# Fitting an antibody to a mixed surface on an ArsR/SmtB regulator

How do you cover a surface where greasy tryptophans and cysteines sit among arginines and acidic side chains? Burying the first group is attractive, but stripping water from the second costs energy. That is the problem posed by this site on an ArsR/SmtB family transcription factor from Micrococcales, and the binder is an antibody Fv. Nothing here is measured in the lab: all structures and binding effects are computed predictions.

Target sequence: MSAEELPIAQACIPTTVEAISIEAATEMSIVFKALTDPLRVRMLAAIASDSRGECCVCDLAELANVSQPTVSHHLRVLKDSGLVTSQRRATWVWYRLAPGREPTVSTLLTILNARPVPANARTSA

Starting Fv: VH: QVQLQQSGPGLVKPSQTLSLTCAISGDSITSRHVAWNWIRQSPSRGLEWLGRIYYHSKWNNDYALSVKSRITINPDTSKNQFSLQLNSVTPEDTAVYYCARVDYESRIIDAIWGQGTLVTVSS VL: DIQMTQSPSSLSASVGDRVTITCRASQTVEDVLAWYQQKPGKAPKLLIYAASNLKSGVPSRFSGSGSGTDFTLTISSLQPEDFATYYCQQEYDGSTFGQGTKVEIK

Here is the predicted structure of the unmutated complex.
Amino acid sequence: MSAEELPIAQACIPTTVEAISIEAATEMSIVFKALTDPLRVRMLAAIASDSRGECCVCDLAELANVSQPTVSHHLRVLKDSGLVTSQRRATWVWYRLAPGREPTVSTLLTILNARPVPANARTSA
Amino acid sequence: QVQLQQSGPGLVKPSQTLSLTCAISGDSITSRHVAWNWIRQSPSRGLEWLGRIYYHSKWNNDYALSVKSRITINPDTSKNQFSLQLNSVTPEDTAVYYCARVDYESRIIDAIWGQGTLVTVSS
Amino acid sequence: DIQMTQSPSSLSASVGDRVTITCRASQTVEDVLAWYQQKPGKAPKLLIYAASNLKSGVPSRFSGSGSGTDFTLTISSLQPEDFATYYCQQEYDGSTFGQGTKVEIK
């Protein structure tokens, strides 16, 4: 049996693309899934832009006009994805970007701020 | 330059109510992410946290289990002060009582204590 | 309530000694732990917050370490002004102080 009789069966193998490992693809997928909710995108942006570099659960609930249990649920999703970390200070829980995730979050926020806008209306934050 | 000034009687008879006040200068009692505490200290029990209040949308309290049935901590926003009431005292409640402000707004925790008030419970 | 157990309850040391005080929580308090110094007739003074962060104005010979349930306060070279009683305090769930450790001059 010659190799010429098998070309169709081998056509599915990429020849020019570096493969992403299953581990890397899984990590990327987890991050993107964490951002499929508009409230989580808004909270991540608020945390990243806060002048202190962090936000507490109670302040995020006031800002978003939603309950603290709802905010806590969404922040836990962001934390489990590796995008943020938390620190407890008595009755307050504070969230900030996880160490090493600042470039990832900055890129995501740049996409949001760099969204195409009408030619006569451009904002920068 | 936040300062806490305590006041109240130093002698209370058993079964009566212990009542102390802490006046705040240099800060508002409704400051965000700040807790207003009462702590006591006796030779037999050492330092013992009694409870705290804090303002977030409404007044919230958090009391130590050992005194929860007898304690009340109240704010007085018009006078910028807060109080301790401990009901049904016994000689075991004899202690130096402290009020304290703890600020959690930043990673740098700031704690400021009042001068302390010795309260003796005796018949 | 979370119980906080300090060890030792007292110790005698000389100026220049390294002093180690431990604090154990009955359940995890994460890093929500503070160390206080108290001298006779005075209110406690905060030395360390969040287990390991030195409060401004506190000498660098003081350090804290640990997380979860086991915590340590270390004075690397004891000075005359360091003879005092030291307390740990958790604020993870309510608040609880350890029973204190008295550091005395030998």

H: and L: mark the antibody's heavy and light chains, and unprefixed residues belong to the target. Numbering runs sequentially along each chain, with no antibody scheme. Each trial makes one replacement in the incumbent, the best design so far, and is judged against it.

## CDR-H1 and CDR-H2 around Trp92

Trial 1 is H:H33Q, and it underperforms in silico. H:His33, in CDR-H1, lies against Cys56, Trp92 and Trp94 and hydrogen-bonds to Asp59. Glutamine can also form hydrogen bonds, but it has no ring to lay against this patch, which may be the trouble. The variant yields no reliable pose, so its contacts are unknown.

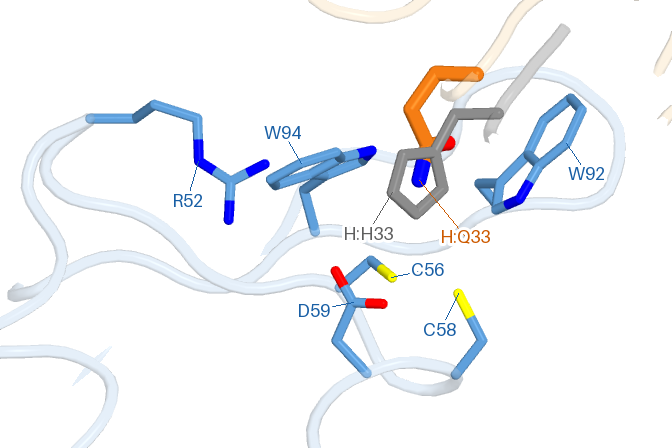
H:H33Q near Cys56, Asp59, Trp92 and Trp94, with the old side chain gray, the new one orange and target residues blue. In every panel, a dashed line is a polar contact in that particular model; the text goes by what most predictions agree on, which may be fewer bonds.

With H:Y54G in trial 2, predicted affinity is far lower. H:Tyr54, in CDR-H2, covers Thr91 and Trp92. Glycine removes that cover and may also loosen the loop, though the modelled complex is too uncertain to show either effect.

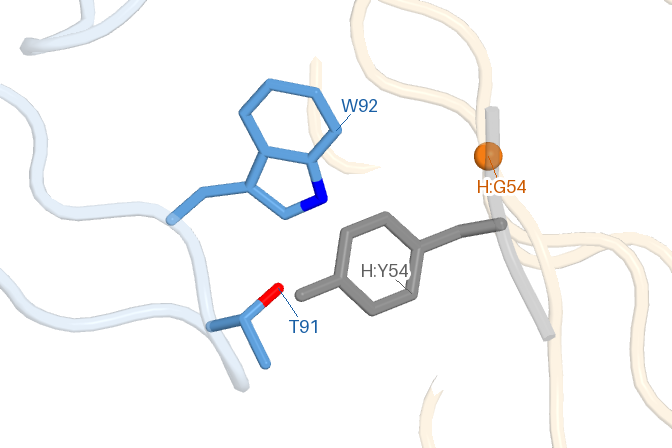
H:Y54G beside Thr91 and Trp92.

Trial 3, H:A35L, leaves the modelled interface about level. Alanine at this CDR-H1 position touches Trp92, and so does leucine. The extra bulk apparently fits without finding another partner, and the starting design remains the incumbent.

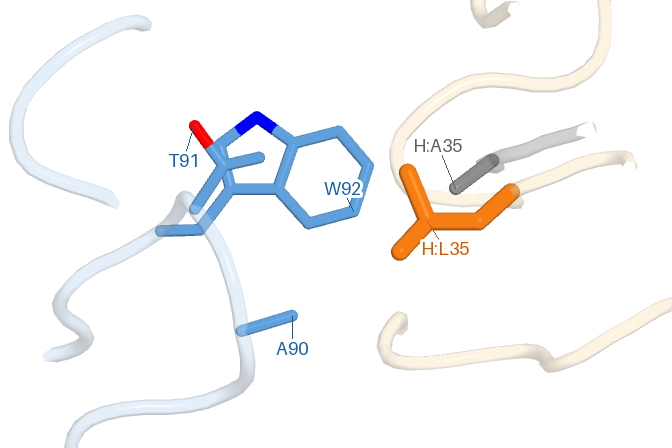
H:A35L beside Ala90, Thr91 and Trp92.

## CDR-H3 along the arginines

In trial 4, H:E105S outperforms the incumbent in silico and takes its place. H:Glu105 forms a salt bridge with Arg52, whereas serine only grazes Arg52, Glu54, Arg89 and Trp94. Why would giving up a salt bridge help? Perhaps it does not repay the cost of desolvating the carboxylate, especially with the acidic Glu54 nearby.

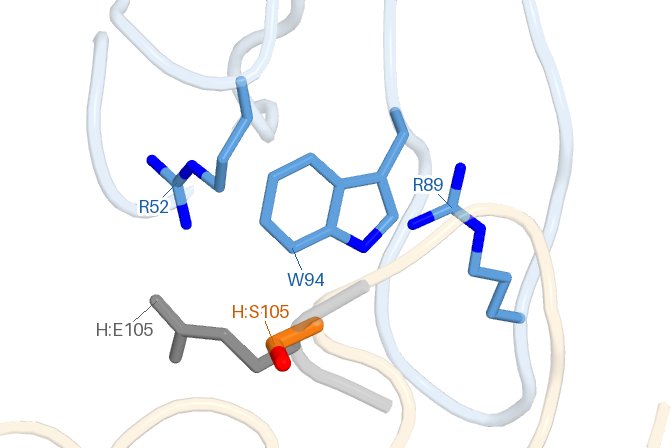
H:E105S among Arg52, Arg89 and Trp94.

The modelled interface deteriorates with H:S106V in trial 5. Serine and valine both hydrogen-bond to Arg89 through the backbone, and the neighbouring H:Ser105 even gains contact with Trp94. The contacts therefore don't explain the decline. One possibility is that a wholly nonpolar side chain suits these charged surroundings poorly.

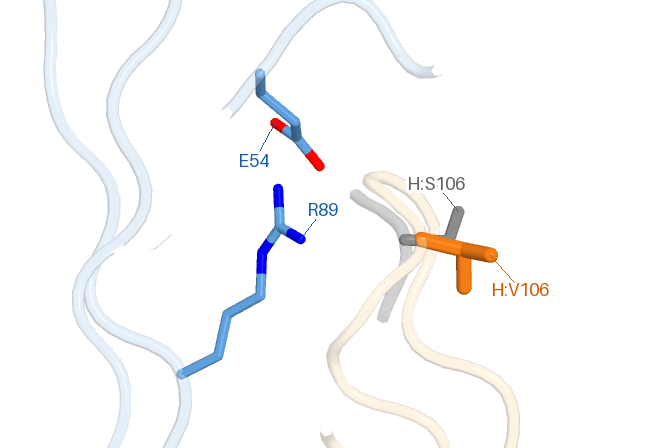
H:S106V near Glu54 and Arg89.

Trial 6 tries H:S106Y, and predicted affinity is again lower. The backbone bond to Arg89 survives, but the large ring finds no new partner. Tyrosine does have a hydroxyl, so if that group matters here, it presumably needs to be close to the backbone.

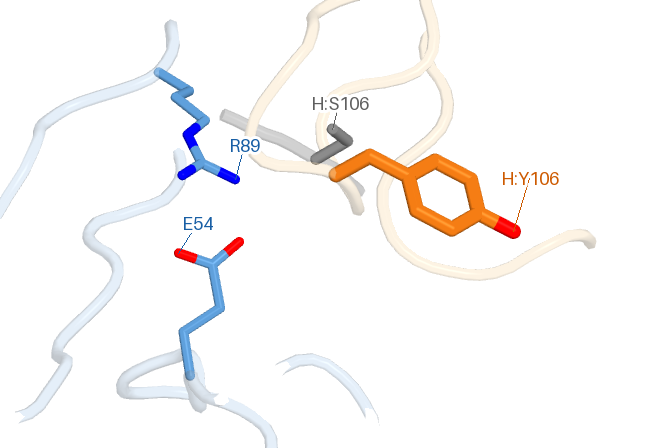
H:S106Y near Glu54 and Arg89.

H:R107W, in trial 7, underperforms by a wide margin in silico. H:Arg107 rests against Arg96, putting two positive charges close together. Tryptophan removes that pairing, hydrogen-bonds to Glu54, and contacts Glu54, Ser86, Gln87, Arg89 and Arg96. H:Ser105 also gains a backbone bond to Arg52.

All of that looks helpful, so the contacts offer no explanation. The indole may bury polar groups at a cost, or strain the loop. Arginines can also stack their flat guanidinium groups, so the original pairing may be less harmful than it appears.

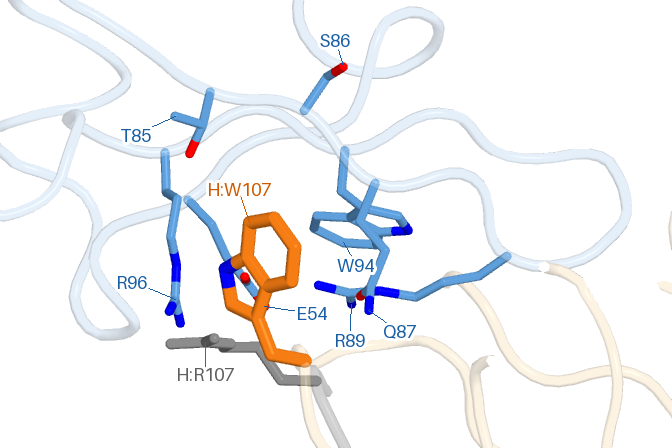
H:R107W with Glu54, Ser86, Gln87, Arg89 and Arg96.

## CDR-H1 at the cysteine and tryptophan patch

Trial 8 introduces H:H33F, and the modelled interface improves. Phenylalanine gives up histidine's hydrogen bond to Asp59, keeps Cys56, Trp92 and Trp94, and adds Cys58. Together with the glutamine result, this suggests that a ring matters more here than hydrogen bonding.

The neighbours adjust too. H:His56 gains contact with Trp92, while H:Arg32 loses its salt bridge to Glu62, H:Tyr54 leaves Thr91, and L:Glu91 leaves Ala90. The incumbent now carries H:H33F/E105S.

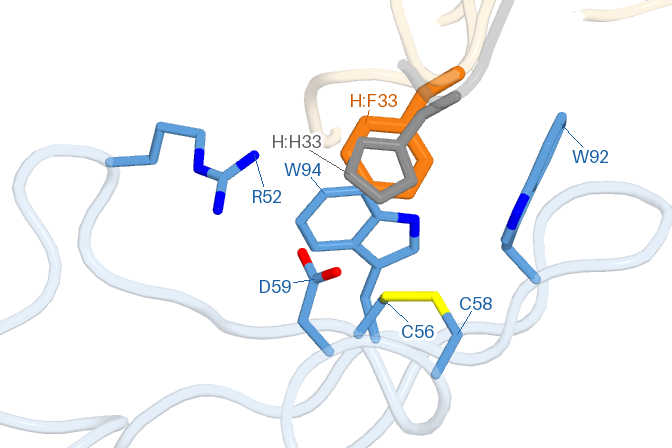
H:H33F with Cys56, Cys58, Asp59, Trp92 and Trp94.

## The light chain and CDR-H3 around Arg88 and Arg89

Predicted affinity is essentially unchanged by L:E30Q in trial 9. Glutamate and glutamine at this CDR-L1 position both merely brush Arg88. The charge is probably too peripheral to count for much, and glutamate stays.

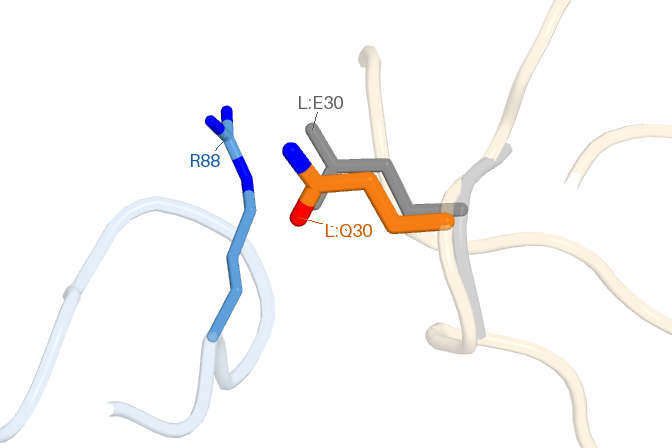
L:E30Q near Arg88.

Trial 10 is H:Y104V, and the modelled interface deteriorates sharply. H:Tyr104, in CDR-H3, makes backbone hydrogen bonds with Arg89 and Trp94 and lies across Arg89, Ala90 and Trp92. Valine still touches Arg89 and Trp92 but loses Ala90 and both bonds.

Elsewhere, H:His56 leaves Trp92, H:Tyr54 regains Thr91, and H:Arg107 closes on the like-charged Arg89 as H:Ile109 loses it. The tyrosine seems to hold the loop in register as well as covering surface.

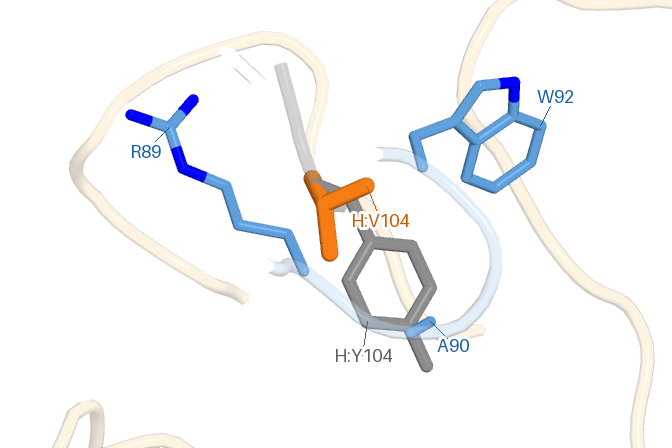
H:Y104V against Arg89, Ala90 and Trp92.

H:S106T, in trial 11, performs on a par with the incumbent in silico and is not kept. The backbone bond to Arg89 persists. Threonine is shaped much like valine but has serine's hydroxyl, so the variants at this position together suggest a preference for a small polar side chain.

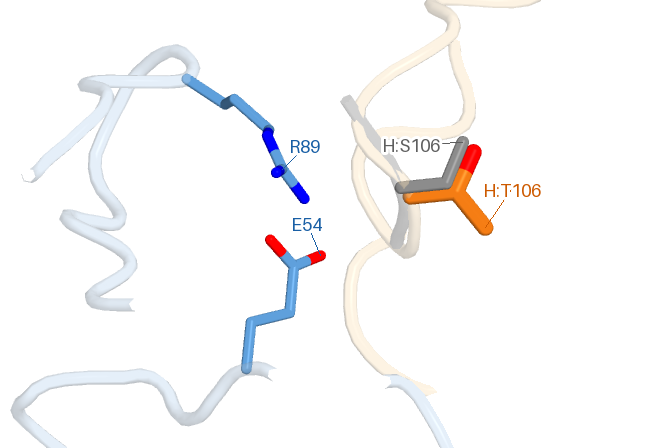
H:S106T near Glu54 and Arg89.

## The rim of Trp92

With H:A35M in trial 12, predicted affinity is higher. In the current incumbent, H:Ala35 has no consistent contact with the target, while methionine reaches both Ala90 and Trp92. Its flexible, unbranched chain may reach where leucine does not, although leucine was tried in a different background. The new incumbent carries H:H33F/A35M/E105S.

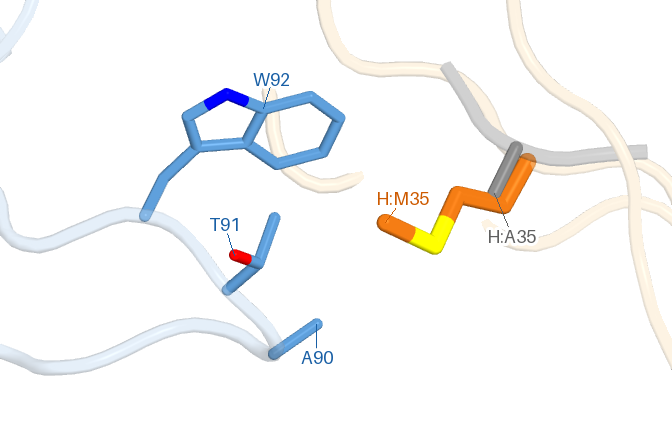
H:A35M beside Ala90, Thr91 and Trp92.

Trial 13, H:F33L, heavily underperforms in silico. Leucine keeps Trp92 and Trp94 but loses phenylalanine's contacts with Cys56 and Cys58. Hydrophobicity alone seems insufficient. Both ring-bearing residues tried here fare better than their ringless replacements, which points to a need for a flat face that spans the patch.

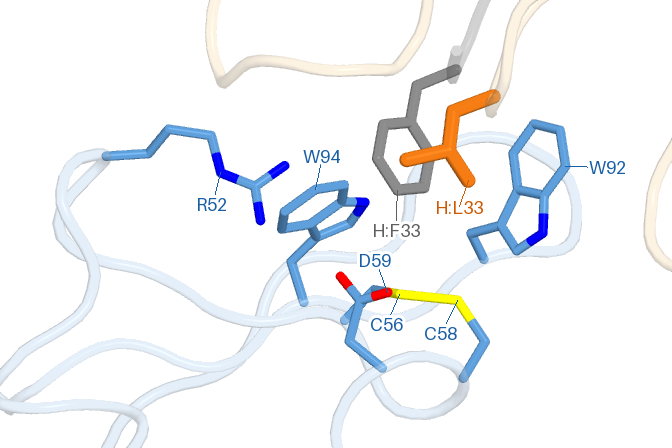
H:F33L with Cys56, Cys58, Trp92 and Trp94.

The modelled interface deteriorates with H:Y54L in trial 14. Tyrosine and leucine both touch Trp92, so the difference is not a lost partner. As with glycine, the missing aromatic surface is a plausible cause.

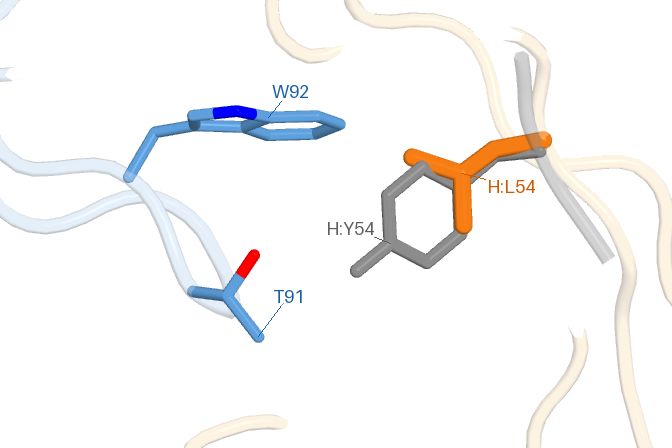
H:Y54L beside Thr91 and Trp92.

## What the site wants

The best design overall carries H:H33F/A35M/E105S. It far outperforms the starting Fv in silico, and its interface is modelled with confidence.

Final Fv: VH: QVQLQQSGPGLVKPSQTLSLTCAISGDSITSRFVMWNWIRQSPSRGLEWLGRIYYHSKWNNDYALSVKSRITINPDTSKNQFSLQLNSVTPEDTAVYYCARVDYSSRIIDAIWGQGTLVTVSS VL: DIQMTQSPSSLSASVGDRVTITCRASQTVEDVLAWYQQKPGKAPKLLIYAASNLKSGVPSRFSGSGSGTDFTLTISSLQPEDFATYYCQQEYDGSTFGQGTKVEIK

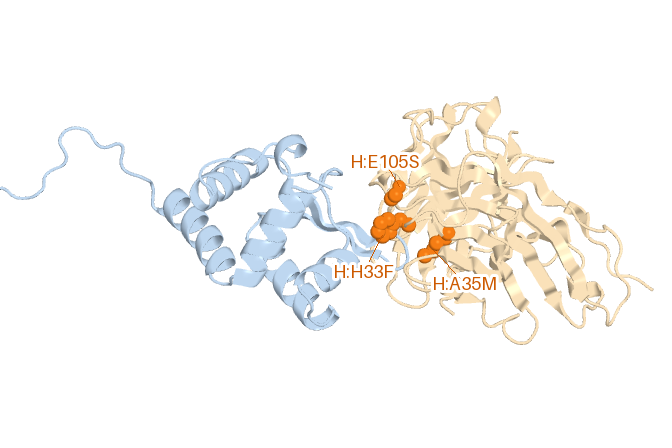
The final complex, with the target pale blue, the binder pale orange and the side chains that differ from the start as orange spheres.

The predictions favor a largely aromatic enclosure around Trp92. H:Phe33 spans both tryptophans and both cysteines, H:Tyr54 and H:Tyr104 add their rings, and H:Met35 supplies flexible nonpolar reach toward Ala90. H:His56, which was not varied, also touches Trp92 and Cys58.

Along the charged strands, the modelled interface relies on backbone hydrogen bonds: H:Tyr104 and H:Ser106 to Arg89, H:Arg107 to Gln87, and L:Tyr92 to Arg88. H:Arg32 keeps a salt bridge to Asp59. The predictions prefer serine to glutamate at H:105, serine or threonine at H:106, and arginine to tryptophan at H:107.

They argue against removing the rings at H:33, H:54 or H:104, against greasy or bulky side chains at H:106, and against assuming that a salt bridge or a longer set of contacts means a better interface.